# A nanobody against a thioredoxin-dependent peroxiredoxin

The starting design was a 122-residue nanobody (VHH) with no well-defined resting place on its target, a thioredoxin-dependent peroxiredoxin from a Chloroflexota bacterium. All structures and mutational effects described here came from computation, and none from experiment.

Target sequence: MQTLKVGDPAPEFTLPDENGNPVSLADFRGKRIVLFFYPRDNTPGCTAQACGFRDEFAVIQDKNAVVLGVSGQGAKSHQSFKAKHSLPFPLLSDEDHSVSVKYGVWGEKRFMGRLITNRSHFVIGPDGKLEDVQVGVSPGDSVKLAVSTIRGQTKVSG

Starting nanobody: EVQLQASGGGLVQAGGSLRLSCAASGSGLEIIYRAWYRQSPGKERELVAKSFGLSTNYADSVKGRFTISNDAAKNTVDLQMNSLKPEDTAVYYCNAQVSDPFSDTDEAYDVWGQGTQVTVSS

The predicted pose of the binder on its target:
């Protein structure tokens, strides 16, 4: 099981988006990326995480950053999920979980005896190096921590 | 099973402050939202504050006085209550909306902690 750390190069990948078009990590050099992994389309937790990133999308774009979601489901499931919740970012299909294994979010976590994606996000800098690594994170905490990293600031208690 | 434990209630004079804390424990279910509710005698339970990510939602009666915050490392959600009024006297309940991360349904349900009494004297 690979354990990624802040400062490591993000593993490269090419995955199809919801329209079948190839999306490569290298396509986004010069931009910051929020790459999040989730167990399944349309479940309450995955919906909450994806919608949370949608609701913060304008802030993320203002910082020259993009959002990419990854699950093991195919393009049709992703199209439906994206349309239902007006998600403004690509959903990538990792049907064999090969990319999820590279990121260390597939292969250990189980529910009812079946393997399940470990909910996570990775913030990847413009140079391709990891800036935030959160594996086993709740939907709400994922959105909060990723956006805090994008903003590049520590929150000040009021 | 997710379990919630609330603490921090008590007796305080009007204008004072209290901080409530809610710790979550357990496994198998995923916490989606966390919230604080309260119930005064003879009234229905009402939402006080709800938190998800960077979004917060407050009852109008507490805006500007109460602050909800999450601590992911401690798995807690706190309610800082300032400028307390006698009308804030209630039993305060922490709440979490949870779901099965592997379910084929989109159903989520509420888990409730035991209440903690907050009494504000005039």

Residues were numbered sequentially along each chain, without an antibody numbering scheme. Each mutant was built from and compared with the reference, the best design up to that point.

## E30→V + G53→W + S99→Q + D104→E

E30→V + G53→W + S99→Q + D104→E was predicted to be harmful. It removed a charge from CDR1, placed a bulky indole in CDR2 and lengthened two polar side chains in CDR3. Like the starting design, the mutant lacked a reliable pose, so no contact could account for the decline.

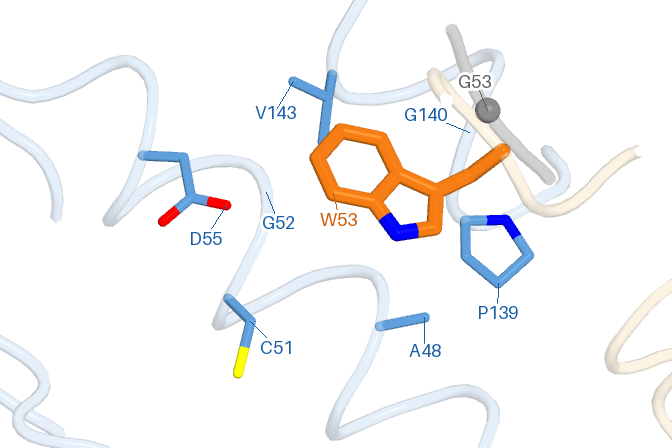
G53→W near target A48, G52, P139 and V143, with the old binder overlaid on the new pose; in close-ups, old side chains are gray, new ones orange and target residues blue. Each close-up shows one of several predicted models, with close polar atoms joined by dashes; only those that persist from model to model count as bonds in the text.

## E30→Q + I32→A + F102→R + D104→S

With E30→Q + I32→A + F102→R + D104→S, predicted affinity was lower. CDR1 and CDR3 each lost an acid and a large hydrophobic side chain, and CDR3 gained a positive charge. The binding mode remained uncertain, and the contributions could not be separated.

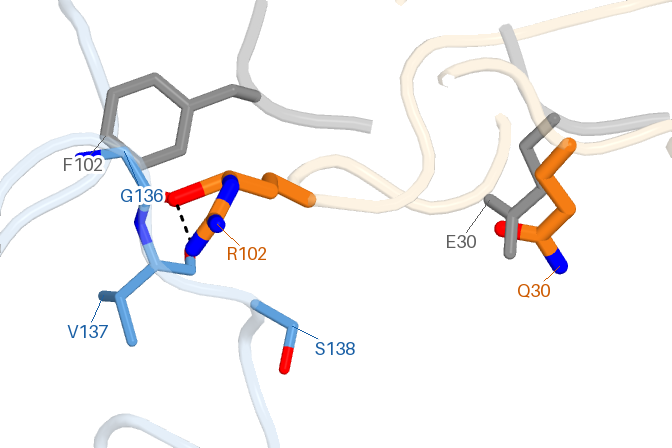
F102→R and E30→Q with target G136, V137 and S138, the old binder overlaid on the new pose.

## G53→P + F102→W

The double mutant G53→P + F102→W was a poorer predicted binder. Proline restricted the backbone of CDR2, while tryptophan enlarged an aromatic side chain in CDR3. Without a dependable model of the complex, the cause stayed open.

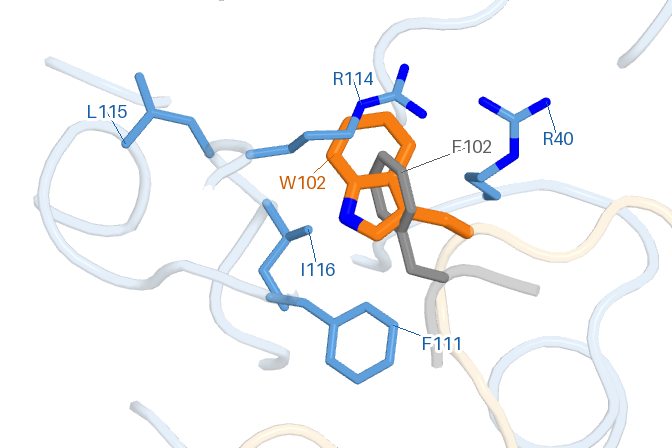
F102→W with target R40, F111, R114 and I116.

## L54→Y

L54→Y, in CDR2, lowered predicted affinity. A branched aliphatic side chain gave way to a larger phenolic ring. The loss belonged to this mutation alone, but neither version was placed securely enough to explain it.

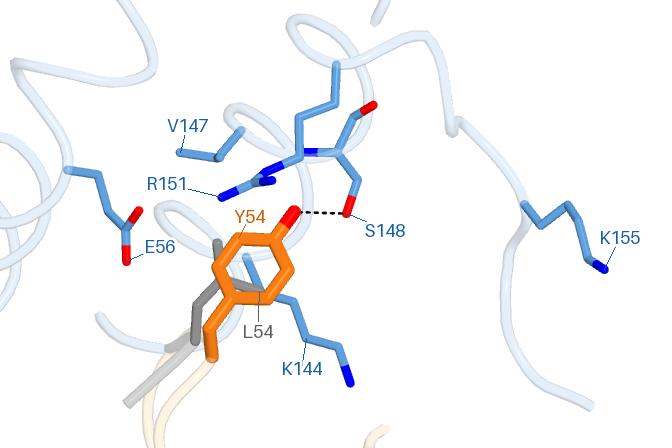
L54→Y with target E56, K144, V147 and R151.

## S99→A + F102→L

S99→A + F102→L was predicted to be very helpful, and the mutant became the reference. The nanobody now adopted a well-defined pose. In CDR3, A99 lay against target P44, and L102 against target F111 and I116.

Both new side chains were aliphatic and met nonpolar partners. Alanine presumably suited the proline ring because it had no hydroxyl to desolvate, and leucine may have fitted its patch more easily than a rigid phenyl ring. Neither was tested alone, so the gain belonged to the pair.

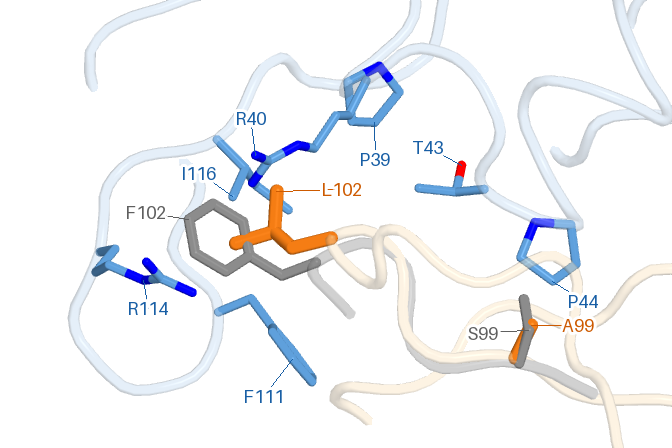
F102→L and S99→A with target R40, P44, F111 and I116.

## P101→M

Predicted affinity fell with P101→M. In the reference, this CDR3 proline rested on target F111 and I116, whereas methionine lay against target K109 instead. Elsewhere, binder A108 left target P44, and binder E30 gained packing against target R119 and P139.

The added contacts apparently did not repay the loss. Proline probably offered both a compact surface for the hydrophobic patch and a backbone constraint that a flexible methionine could not supply.

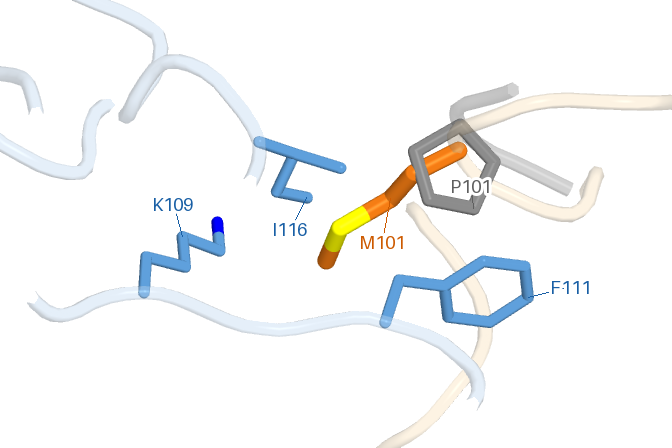
P101→M with target K109, F111 and I116.

## I32→Y

I32→Y gave a much poorer predicted binder. The CDR1 isoleucine had only grazed target P44, G45, A48, P139 and G140, yet with tyrosine the pose was no longer reliable. Those small target residues leave the backbone close to the surface, and there may have been no room for an aromatic ring. Light contact did not mean that a position was free to vary.

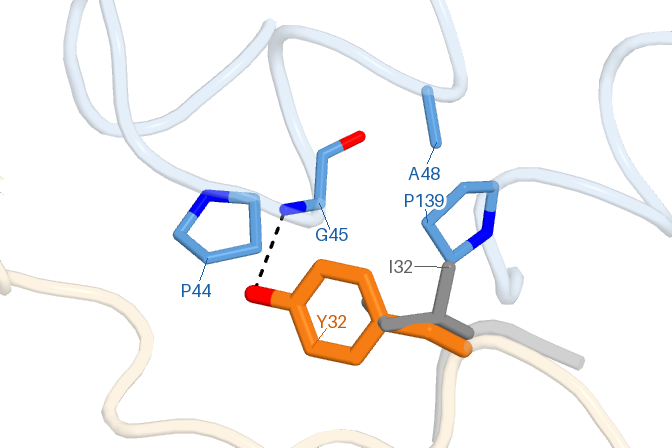
I32→Y with target P44, G45, A48 and P139.

## I32→P + D104→W

The combination I32→P + D104→W was predicted to be severely harmful. No defined binding mode survived. Proline replaced the CDR1 isoleucine beside target P44 and G45, and tryptophan removed the CDR3 carboxylate that had formed a salt bridge with target R40. A distorted loop, the missing ion pair or both could have been responsible.

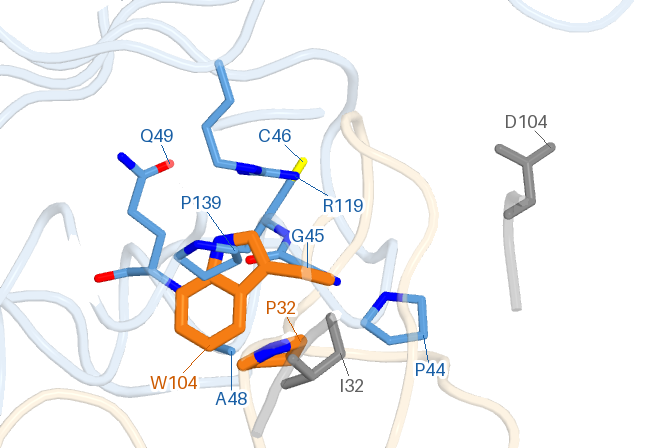
I32→P and D104→W with target P44, G45, A48 and R119, the mutant overlaid on the reference pose.

## E30→D

E30→D raised predicted affinity and was carried forward. Aspartate preserved the salt bridge from CDR1 to target R119 and added packing against target G45. Binder I32 also settled onto target P44 and G45, although binder A108 lost its contact with P44.

Shortening the side chain by one methylene seemed to let CDR1 sit more snugly while retaining its charge. Aspartate also has less conformational freedom to give up on binding.

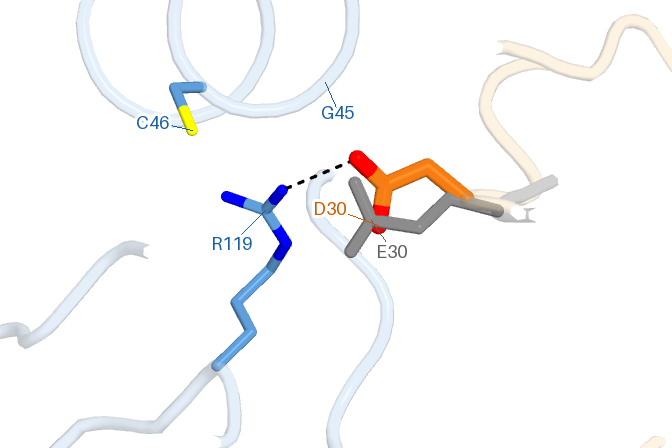
E30→D with target G45, C46 and R119.

## D100→P

The D100→P mutant was a better predicted binder and took over as the reference. This CDR3 position lay against target F111 both before and after, and binder L29 lost its own contact with that ring, so new contacts did not explain the gain. A proline ring is plausibly a better partner for an aromatic surface than a carboxylate, which is costly to desolvate. Next to binder P101, it may also have held the loop in its bound shape.

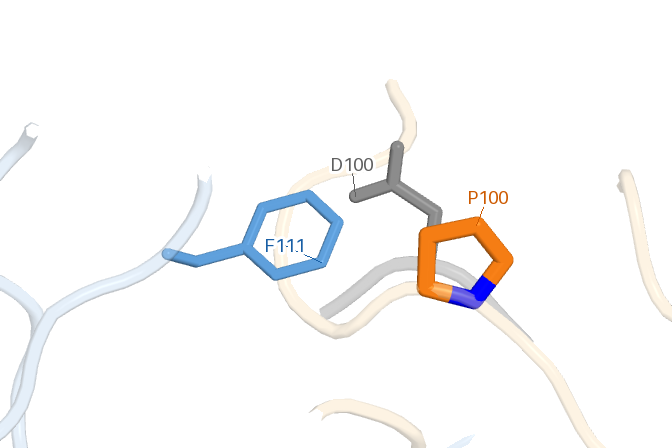
D100→P with target F111.

## G28→Y + D30→K + P101→V + E107→D

Predicted affinity was far lower for G28→Y + D30→K + P101→V + E107→D. The complex could no longer be modelled with confidence. Lysine reversed the charge facing target R119, and valine replaced the proline on target F111 and I116. Binder G28 and E107 had merely brushed target F111 and P44, respectively. Charge repulsion was a plausible cause, but it was not isolated.

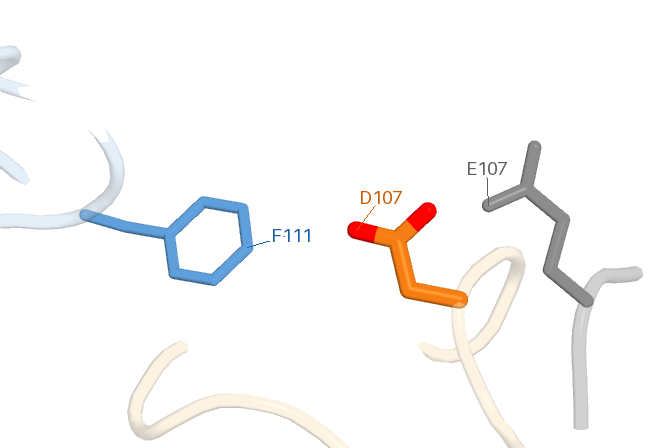
E107→D with target F111, the mutant overlaid on the reference pose.

## T105→I

T105→I was predicted to be harmful. The CDR3 threonine had made glancing contact with target P44, while isoleucine found no persistent partner. The mutation probably exchanged a readily solvated hydroxyl for hydrophobic surface that the target did not cover.

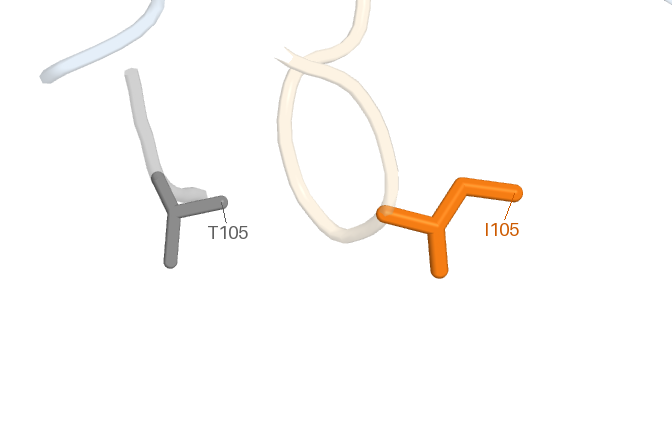
T105→I, with the old binder overlaid on the new pose and no target residue near enough to draw.

## G28→K + L29→D + I32→T + P101→R

G28→K + L29→D + I32→T + P101→R produced a far poorer predicted binder. Its placement on the target became uncertain. Binder G28 and L29 had contributed little direct contact, but I32 had covered target P44 and G45, and P101 had covered target F111 and I116. Polar or charged groups were likely ill suited to those nonpolar surfaces, though the damage could not be assigned to one mutation.

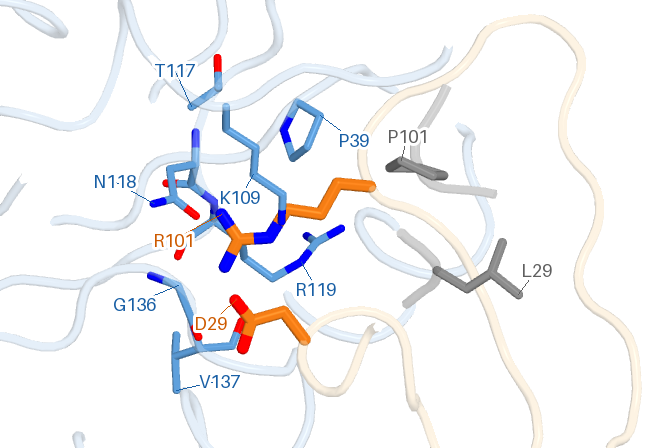
P101→R and L29→D with target P39, K109, R119 and V137, the mutant overlaid on the reference pose.

## D30→N + S103→Y

For D30→N + S103→Y, predicted affinity dropped sharply. The pose again lost its definition. Asparagine kept the size of the CDR1 aspartate but lacked the charge for a salt bridge with target R119. In CDR3, tyrosine added bulk where serine had skimmed target R40 and T43. Either change might have unsettled the interface.

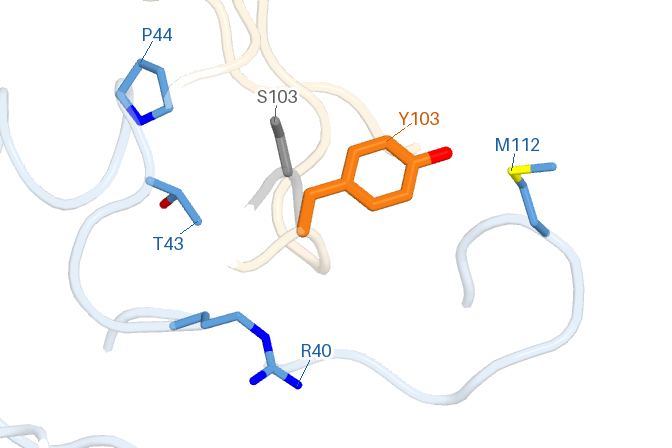
S103→Y with target R40, T43, P44 and M112.

## D106→I

D106→I was predicted to be harmless but offered no clear gain, and it was not kept. Aspartate and isoleucine alike made only marginal contact with target P44. The indifference to such different side chains suggested that neither was doing much at this CDR3 position.

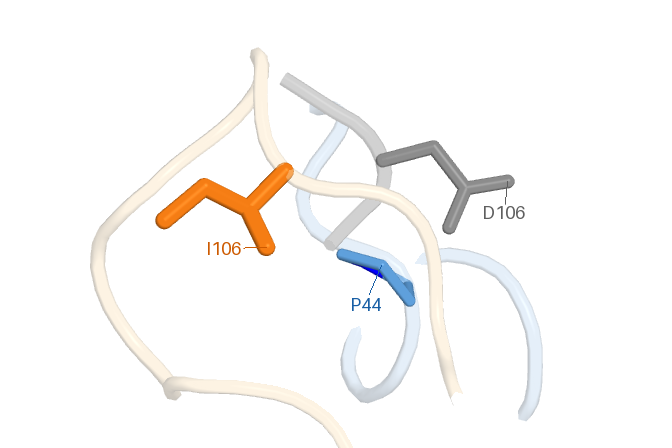
D106→I with target P44.

## G53→D

The single mutation G53→D was predicted to be very harmful. The CDR2 glycine had lightly touched target G140 and K144, and with aspartate no trustworthy pose remained. The nearby lysine might have seemed a natural partner, but the carboxylate probably came too close to the target helix to stay solvated or to form a useful ion pair.

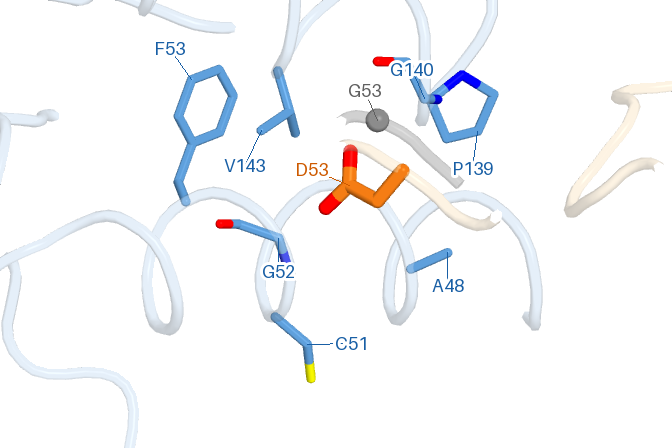
G53→D with target A48, G52, P139, G140 and V143, the mutant overlaid on the reference pose.

## G53→A + T105→S + D106→E + A108→L

Predicted affinity was higher with G53→A + T105→S + D106→E + A108→L, and all four mutations were retained. In CDR2, A53 nestled against target G140 and V143, where glycine had made only light contact. In CDR3, E106 formed a salt bridge with target K84, and L108 packed against target P44, which alanine had scarcely reached. S105 stayed at the edge of P44, as threonine had. Binder S103 also gained a backbone hydrogen bond to target R40.

A methyl group appeared to suit the space that had not tolerated aspartate at position 53, and the longer side chains at 106 and 108 seemed to close gaps. Their individual shares were not resolved.

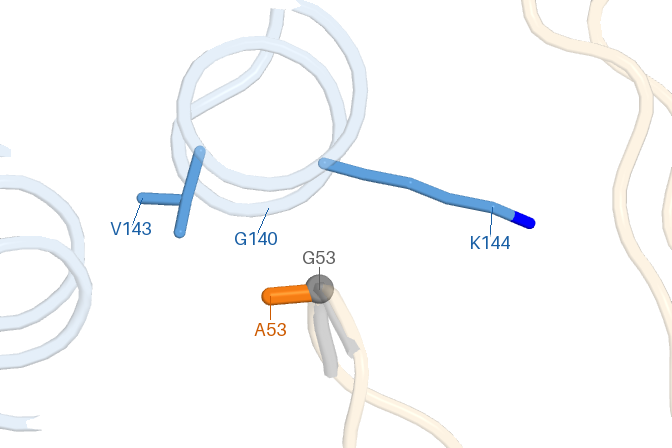
G53→A with target G140, V143 and K144.

## The final design

This last mutant was the best overall, a far better predicted binder than the starting design, with a confidently modelled interface. It carried E30→D + G53→A + S99→A + D100→P + F102→L + T105→S + D106→E + A108→L.

Final nanobody: EVQLQASGGGLVQAGGSLRLSCAASGSGLDIIYRAWYRQSPGKERELVAKSFALSTNYADSVKGRFTISNDAAKNTVDLQMNSLKPEDTAVYYCNAQVAPPLSDSEELYDVWGQGTQVTVSS

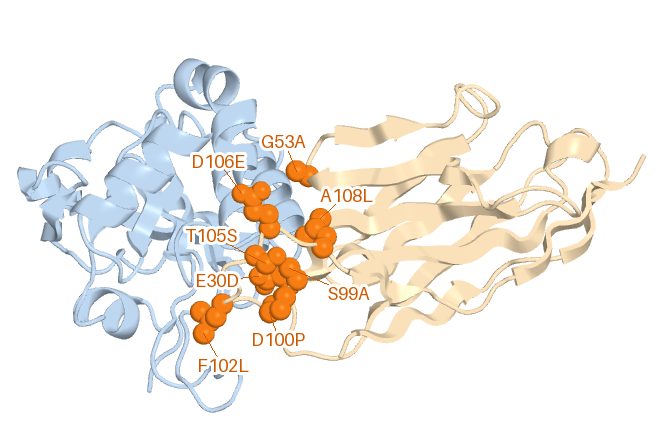
The final complex, with the target pale blue, the binder pale orange and side chains that differ from the start as orange spheres.

## What this target wants from a binder

The predictions favored compact nonpolar side chains at the center of the interface. Binder P100, P101 and L102 covered target F111, with the latter two also reaching I116, while binder I32, A99 and L108 gathered around target P44. In CDR2, F52 lay on target A48, P139 and G140, the small A53 on G140 and V143, and L54 on E56, K144 and V147. The framework contributed too: N70 hydrogen-bonded to target D141 and K144, and A72 packed against D141.

Around this core, the models favored acids that could reach basic target residues: binder D30 for R119, D104 for R40 and E106 for K84. Target R40 also formed backbone hydrogen bonds with binder L102 and S103. Only at position 30 was the length of the acid tested alone, and there aspartate was preferred.

The predictions argued against tyrosine at binder positions 32 and 54, aspartate at 53, methionine at 101 and isoleucine at 105. Removing the acid at 30 or 104 also accompanied lower predicted affinity, though only in combined mutants. Overall, the computed preference was for closely fitting hydrophobic groups and well-placed negative charges, with no extra bulk where the binder already lay near the target's backbone.